# Nanobody substitutions against Protein C10 from Lygus hesperus

The starting design was a 126-residue nanobody directed at a mostly helical surface of Protein C10 from Lygus hesperus. Structures and binding outcomes alike were predicted from modeled complexes, not measured.

Target sequence: MMSDPSIFTPETARAALNAILEALEQEDNAVKINEAKVGAGNDMLKVMQYVFPLIVQVEMDVIKKFGFTDTREGIIQFTQLIVSLEKEDDIVADLHSQVRGYYLPPVTISNDMGL

Starting nanobody: QVQLQESGGGLVQAGGSLTLSCAVSGLELIEYNMGWFRQAPGKEREFVAAILTLVDFTYYTDSVKGRFTISRDNAKNTVFLQMNSLKPEDTAVYYCAAADPLDGEGLTDPGRYEYWGQGTQVTVSS

Modelled complex:
Amino acid sequence: MMSDPSIFTPETARAALNAILEALEQEDNAVKINEAKVGAGNDMLKVMQYVFPLIVQVEMDVIKKFGFTDTREGIIQFTQLIVSLEKEDDIVADLHSQVRGYYLPPVTISNDMGL
Amino acid sequence: QVQLQESGGGLVQAGGSLTLSCAVSGLELIEYNMGWFRQAPGKEREFVAAILTLVDFTYYTDSVKGRFTISRDNAKNTVFLQMNSLKPEDTAVYYCAAADPLDGEGLTDPGRYEYWGQGTQVTVSS
Repeated sequence: MMSDPSIFTPETARAALNAILEALEQEDNAVKINEAKVGAGNDMLKVMQYVFPLIVQVEMDVIKKFGFTDTREGIIQFTQLIVSLEKEDDIVADLHSQVRGYYLPPVTISNDMGL
Repeated sequence: QVQLQESGGGLVQAGGSLTLSCAVSGLELIEYNMGWFRQAPGKEREFVAAILTLVDFTYYTDSVKGRFTISRDNAKNTVFLQMNSLKPEDTAVYYCAAADPLDGEGLTDPGRYEYWGQGTQVTVSS
């Protein structure tokens, strides 16, 4: 239960991000995501419209198991904690990059460090 | 009690620059996708730019790409639109708007934006 921010550690972040990646690879999710990616092609607007919601819904379903609410506030809080922890943990940063790679090109994300 | 207030519009010659600001109260900027739209006389309101909060990603309509830059300052709860190399066809009322970041449909659809500002006039003379 993540009612205390001092409990969300790099180890817990790695576990959550790995669980998200595993969920994204589940057959039902992977098929839907691939179909959305094929339909979107290289059109970033279509990626945000059709791919991004699928990824975020998987994230929200998984992070509930780690004490976050299934709400706008919950996913924002989770994301902020991950961004903070990736500055001090290279494995968290790598795993987070893998999740974001489902809907964002890796070059754009890597080069936009708008802190 | 949510309020979005645009400022920084005015008259500028073609090739000039303007910075628009959108001061936000009653919501936390970090929790929303923020967008800029514009409406020229006799035309529909059209999408200009957006900044997505969850991934800090920006998206621009083709006609402004490379000339306009959307940004935000979460501490000041303010969104900006830097407009460079302005053209007469950029003349419009510019609106700031906020949308639920979980609504993946309609990033460019004004009907998906929940809160709107009053608008600020930008006029680009030749």

Numbering runs sequentially along each chain, not by an antibody scheme.

The binder's CDR2 covered a hydrophobic patch. Its Leu54 sat against the target's Phe52, Ile75 and Ile76, with a backbone hydrogen bond to target Arg100. Binder Leu52, Val55, Phe57 and Tyr59 extended the contact across target Met44, Leu45, Met48, Tyr103 and Leu104.

In CDR1, Ile30 touched the target's Gln80, while Glu31 and Tyr32 met its Arg72, the former through a salt bridge. In CDR3, Pro101 and Leu102 also lay against that arginine, and Leu107 and Thr108 rested on target Leu45.

Each design was made from, and compared with, the best so far, called the reference. Initially this was the starting design.

## 1. Lysine in place of Leu54

Lysine in place of Leu54 yielded a binder predicted to grip the target far less firmly than the reference. The variant could not be placed reliably, so its contacts were unknown. The leucine had nestled among the target's Phe52, Ile75 and Ile76, where burying a charge would probably be costly.

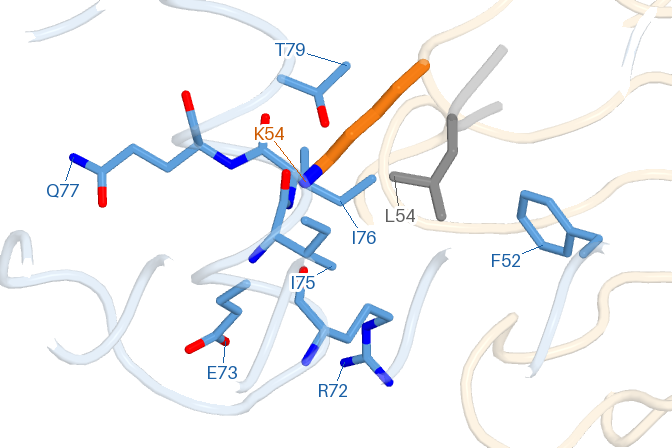
Lysine (orange) in place of Leu54 (gray), laid onto the earlier pose, with target residues including Phe52, Ile75 and Ile76 in blue. Only one of the repeated predictions is pictured each time, with dashes for its possible hydrogen bonds; some don't hold up in repeat predictions, and the text doesn't count them.

## 2. Glycine in place of Asp100

The variant with glycine in place of Asp100 was the weaker predicted binder. Both residues only grazed the target's Arg72, but the pose shifted. Binder Leu54 traded target Ile75 for Thr79, and binder Leu102 left target Met60. Glycine's flexibility may have loosened CDR3.

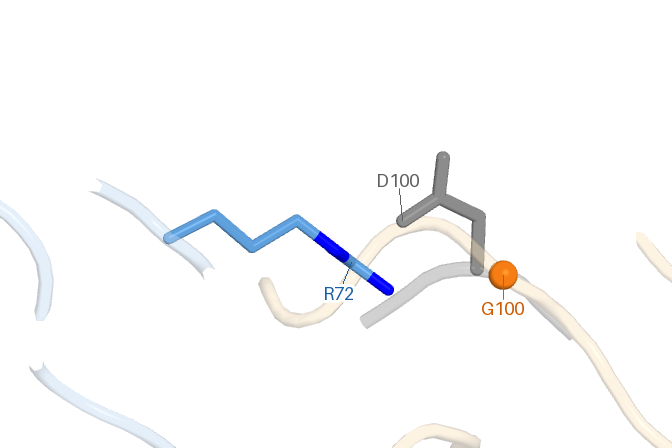
Glycine in place of Asp100 near target Arg72, with the old binder laid onto the new pose.

## 3. Asparagine in place of Asp56

Set against the reference, the design with asparagine in place of Asp56 was indistinguishable in predicted binding. Neither residue held a lasting contact with the target, so the charge appeared dispensable in this design. Neighboring Phe57 lost touch with target Met48 at no evident cost.

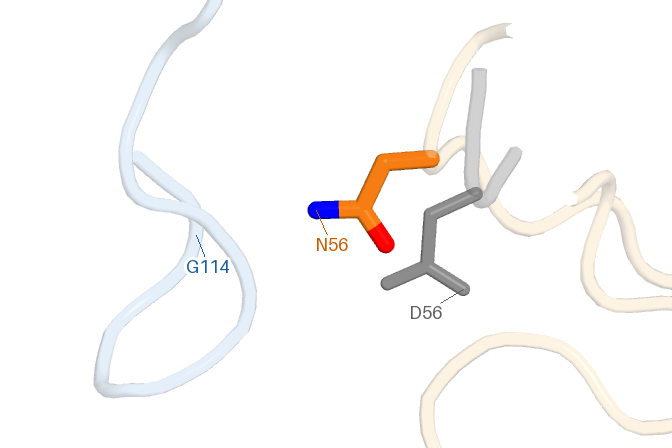
Asparagine in place of Asp56, shown with target Gly114.

## 4. Tyrosine in place of Leu107

With tyrosine in place of Leu107, predicted binding came out weaker than for the reference. The ring kept the contact with target Leu45 and also reached Met48. Binder Leu54 gained target Val56, and binder Asp100 formed a salt bridge with target Arg72. These added contacts did not explain the loss.

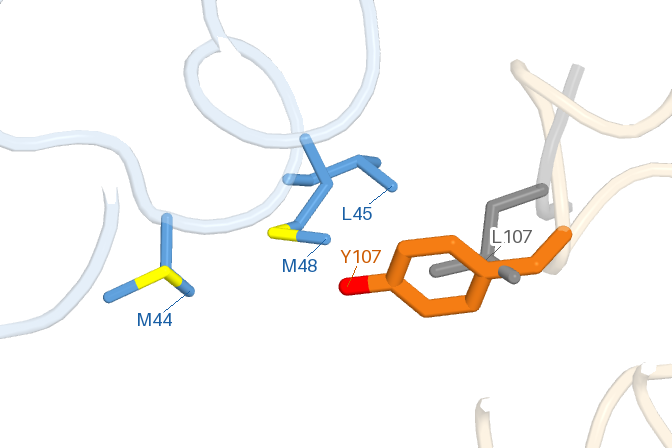
Tyrosine in place of Leu107 beside target Met44, Leu45 and Met48.

## 5. Serine in place of Ile30

Serine in place of Ile30 gave a binder expected to hold the target about as firmly as the reference. Isoleucine had leaned on the target's Gln80, whereas serine hydrogen-bonded to it. A glutamine offers both a short carbon chain and a polar amide, so the exchange was plausibly even.

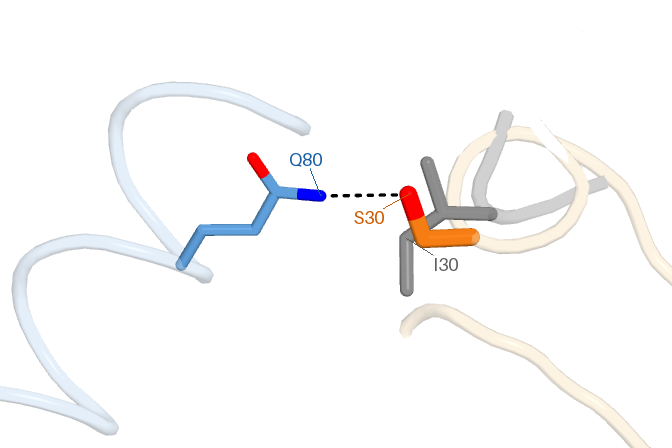
Serine in place of Ile30 next to target Gln80.

## 6. Histidine in place of Leu54

The variant carrying histidine in place of Leu54 was predicted to be much the weaker binder. In a shifted pose, the histidine kept target Phe52, met Thr79 and hydrogen-bonded to Tyr103. It lacked leucine's contacts with target Ile75 and Ile76 and the backbone bond to Arg100. Together with the lysine result, this suggested a pocket suited to an aliphatic side chain.

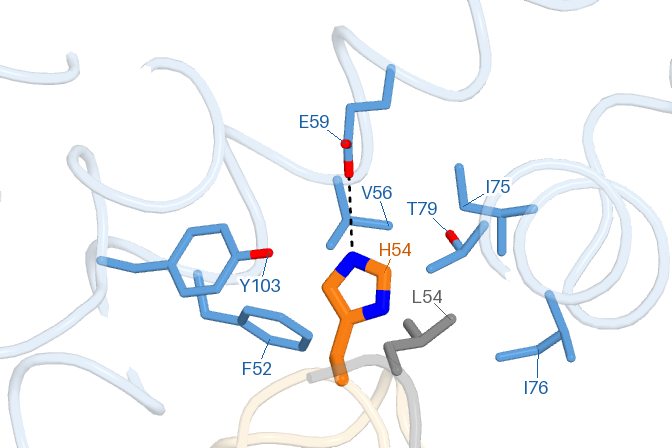
Histidine in place of Leu54 among target residues including Phe52, Ile75, Ile76, Thr79 and Tyr103.

## 7. Aspartate in place of Tyr32

Aspartate in place of Tyr32 left predicted binding indistinguishable from the reference. The ring had lain against the target's Arg72, and the aspartate formed a salt bridge with it instead, apparently a fair substitute. Small gains elsewhere, including a hydrogen bond from binder Glu31 to target Gln80, brought no net benefit.

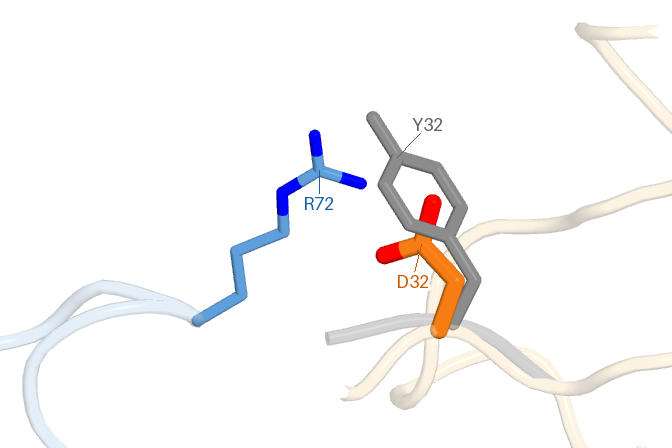
Aspartate in place of Tyr32 beside target Arg72.

## 8. Isoleucine in place of Leu52

With isoleucine in place of the binder's Leu52, computed binding came out about equal to the reference. Isoleucine kept target Met48 and added target Phe52, while binder Tyr32 gained a hydrogen bond to target Arg72. The two equally sized hydrophobic side chains seemed interchangeable here.

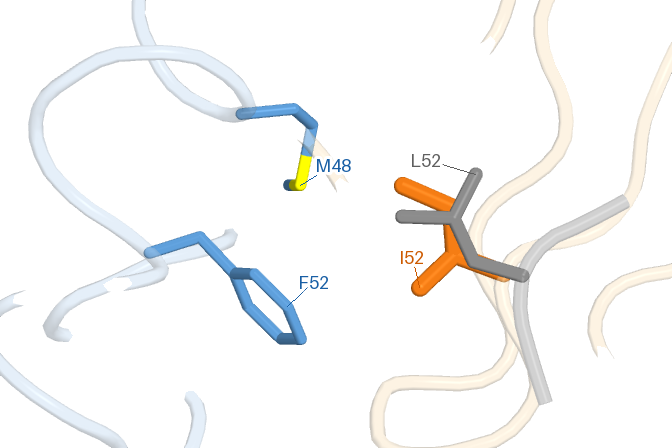
Isoleucine in place of Leu52 with target Met48 and Phe52.

## 9. Aspartate in place of Leu107

Aspartate in place of Leu107 yielded a binder predicted to grip less firmly than the reference. The contact with target Leu45 disappeared, and new bonds from binder Tyr32 and Asp100 to target Arg72 did not compensate. As tyrosine had also fared worse, the site probably preferred a nonpolar side chain of moderate size.

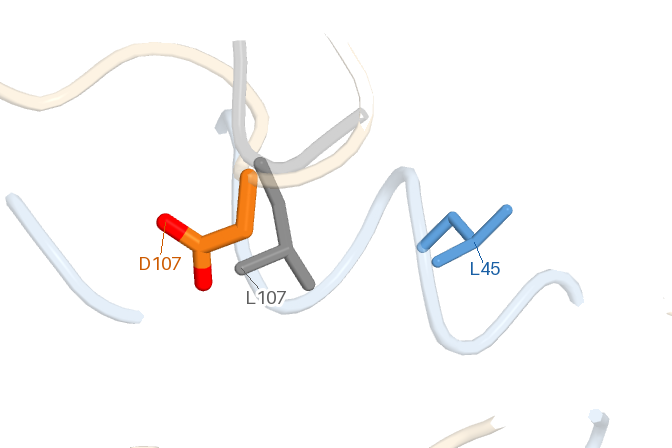
Aspartate in place of Leu107 near target Leu45.

## 10. Glutamine in place of Tyr32

The design with glutamine in place of Tyr32 was the weaker predicted binder. Unlike tyrosine or aspartate, glutamine did not engage the target's Arg72, perhaps because it had neither a ring nor a negative charge. Despite some gains elsewhere, binder Leu54 also left target Phe52, Ile75 and Ile76 for Thr79, so the damage may have been partly indirect.

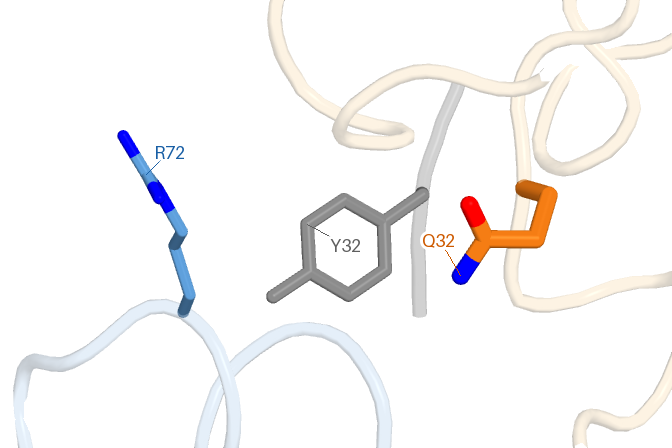
Glutamine in place of Tyr32 near target Arg72.

## 11. Tyrosine in place of Phe57

Set against the reference, the variant with tyrosine in place of Phe57 was superior in predicted binding. The ring stayed on target Met44 and Leu104 but left Met48. Binder Tyr59 gained target Met44, and binder Asp56 and Asp100 formed salt bridges with target Arg100 and Arg72, respectively, although binder Pro101 left Arg72.

The hydroxyl had no identified partner, so the gain may have come from how the surrounding residues settled. This design became the reference.

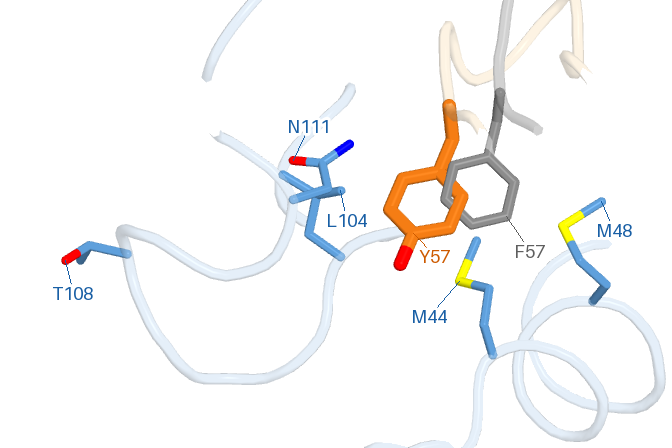
Tyrosine in place of Phe57 with target residues including Met44, Met48 and Leu104.

## 12. Arginine in place of Tyr57

With arginine in place of Tyr57, modeled binding came out weaker than for the new reference. Arginine kept target Leu104 but lost Met44, suggesting that an aromatic ring covered this nonpolar surface better than a flexible, charged chain. Among other changes, binder Leu52 left target Met48, the binder's Asp56 lost its salt bridge, and its Glu31 came near the like-charged target Glu73.

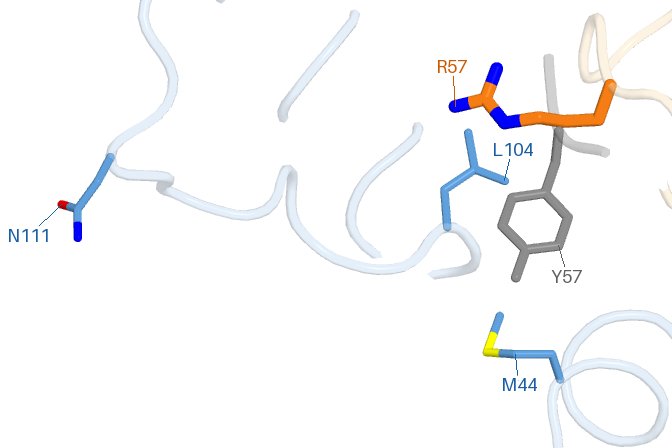
Arginine in place of Tyr57 with target Met44, Leu104 and Asn111.

## 13. Histidine in place of Tyr59

Histidine in place of Tyr59 gave a binder expected to hold the target less firmly than the reference. Tyrosine had spanned target Met44 and Leu45, whereas histidine reached only Leu45, and the binder's Asp56 again lost its salt bridge. The smaller, more polar ring probably covered the patch less well, even though binder Tyr57 regained target Met48.

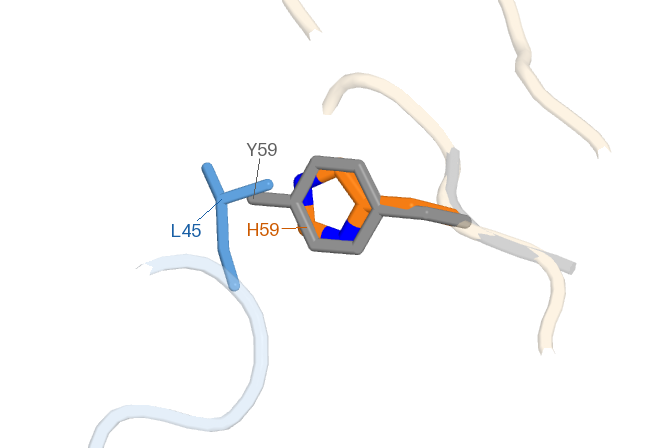
Histidine in place of Tyr59 near target Leu45, with the old binder laid onto the new pose.

## 14. Alanine in place of Val55

The variant with alanine in place of Val55 was the stronger predicted binder. Alanine retained valine's contacts with target Phe52 and Tyr103. The binder's Leu54 recovered its backbone bond to target Arg100, its Tyr57 returned to target Met48, and its Pro101 to target Arg72.

Less bulk may have let CDR2 seat more snugly, outweighing the loss of binder Asp56's salt bridge and binder Glu31's backbone bond to target Arg72. This design, carrying Ala55 and Tyr57, became the reference.

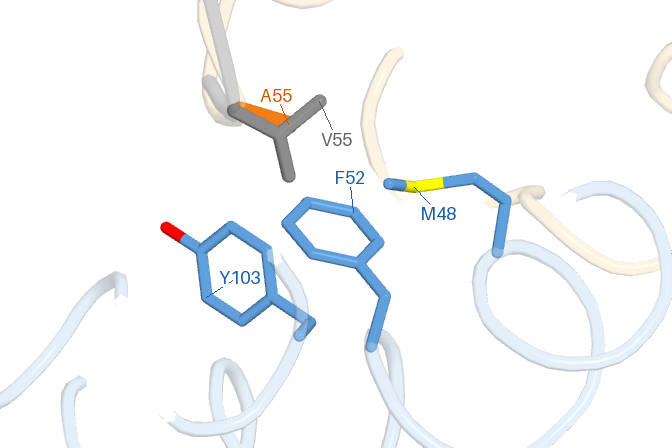
Alanine in place of Val55 beside target Met48, Phe52 and Tyr103.

## 15. Asparagine in place of Ile30

The design with asparagine in place of Ile30 could not be told from the reference in predicted binding. Asparagine only brushed the target's Gln80, implying that isoleucine's contact there contributed little. Elsewhere, binder Leu52 gained target Phe52 and binder Leu107 lost target Leu45.

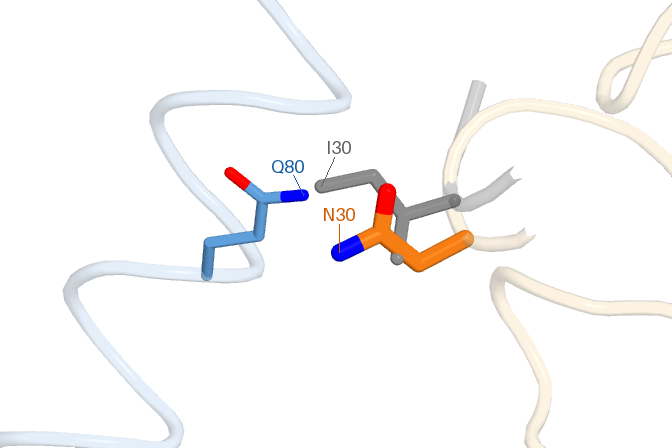
Asparagine in place of Ile30 near target Gln80.

## 16. Histidine in place of Ile30

With histidine in place of Ile30, predicted binding came out about equal to the reference. Histidine both rested against target Gln80 and hydrogen-bonded to it, and the changes elsewhere matched those seen with asparagine. The position appeared tolerant of varied size and polarity.

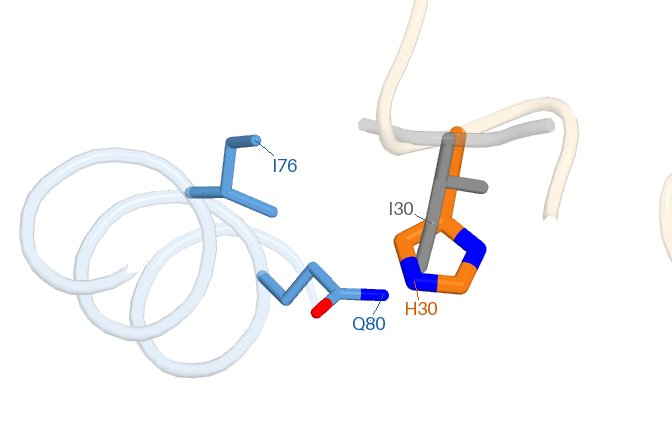
Histidine in place of Ile30 with target Ile76 and Gln80.

## 17. Threonine in place of Gly104

Threonine in place of Gly104 yielded a binder predicted to grip more firmly than the reference. Glycine had merely skimmed the target's Met48 and Gln49. Threonine hydrogen-bonded to the backbone of Met48 and pressed against target Phe52, while binder Asp56 regained its salt bridge with target Arg100. A small side chain with both a hydroxyl and a methyl group seemed well matched to this gap, and the substitution was kept.

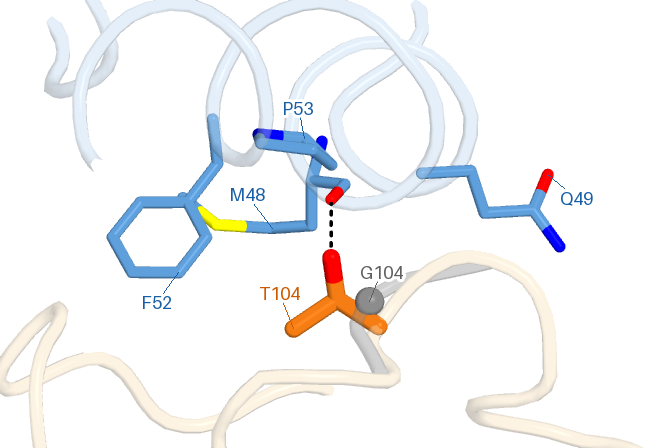
Threonine in place of Gly104 with target Met48, Gln49, Phe52 and Pro53.

## The final design

Design 17 was the best overall, combining Ala55, Tyr57 and Thr104. It was predicted to bind far better than the starting design, and its interface was modeled with confidence.

Final nanobody: QVQLQESGGGLVQAGGSLTLSCAVSGLELIEYNMGWFRQAPGKEREFVAAILTLADYTYYTDSVKGRFTISRDNAKNTVFLQMNSLKPEDTAVYYCAAADPLDTEGLTDPGRYEYWGQGTQVTVSS

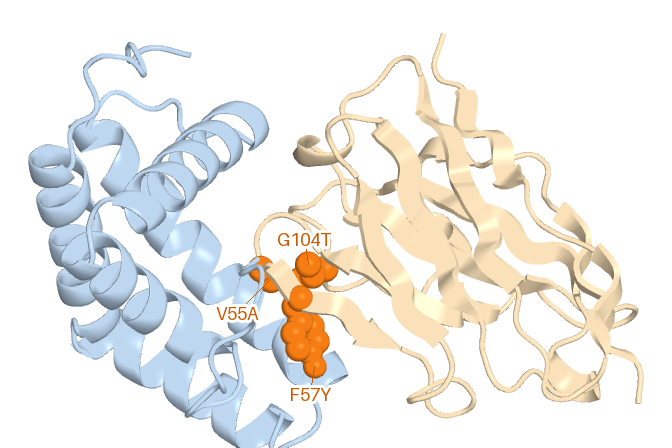
The final complex, with the target pale blue, the binder pale orange and the substituted side chains as orange spheres.

## What this target wants from a binder

The predictions favored close nonpolar contact through CDR2. Binder Leu54, against target Phe52, Ile75 and Ile76, was the most sensitive position tested. Around it, they favored a small alanine at binder position 55, tyrosines at 57 and 59 over target Met44 and Leu45, and leucine or isoleucine at 52.

In CDR3, they favored threonine at 104, leucine at 107 and keeping Asp100. In CDR1, position 32 did best with a ring or an acid able to engage target Arg72, while position 30 accepted everything tried.

The predictions argued against lysine or histidine at binder position 54, arginine at 57, histidine at 59, glutamine at 32, glycine at 100, and tyrosine or aspartate at 107. Extra hydrogen bonds and salt bridges were an unreliable guide, and did not rescue designs that disturbed the hydrophobic center.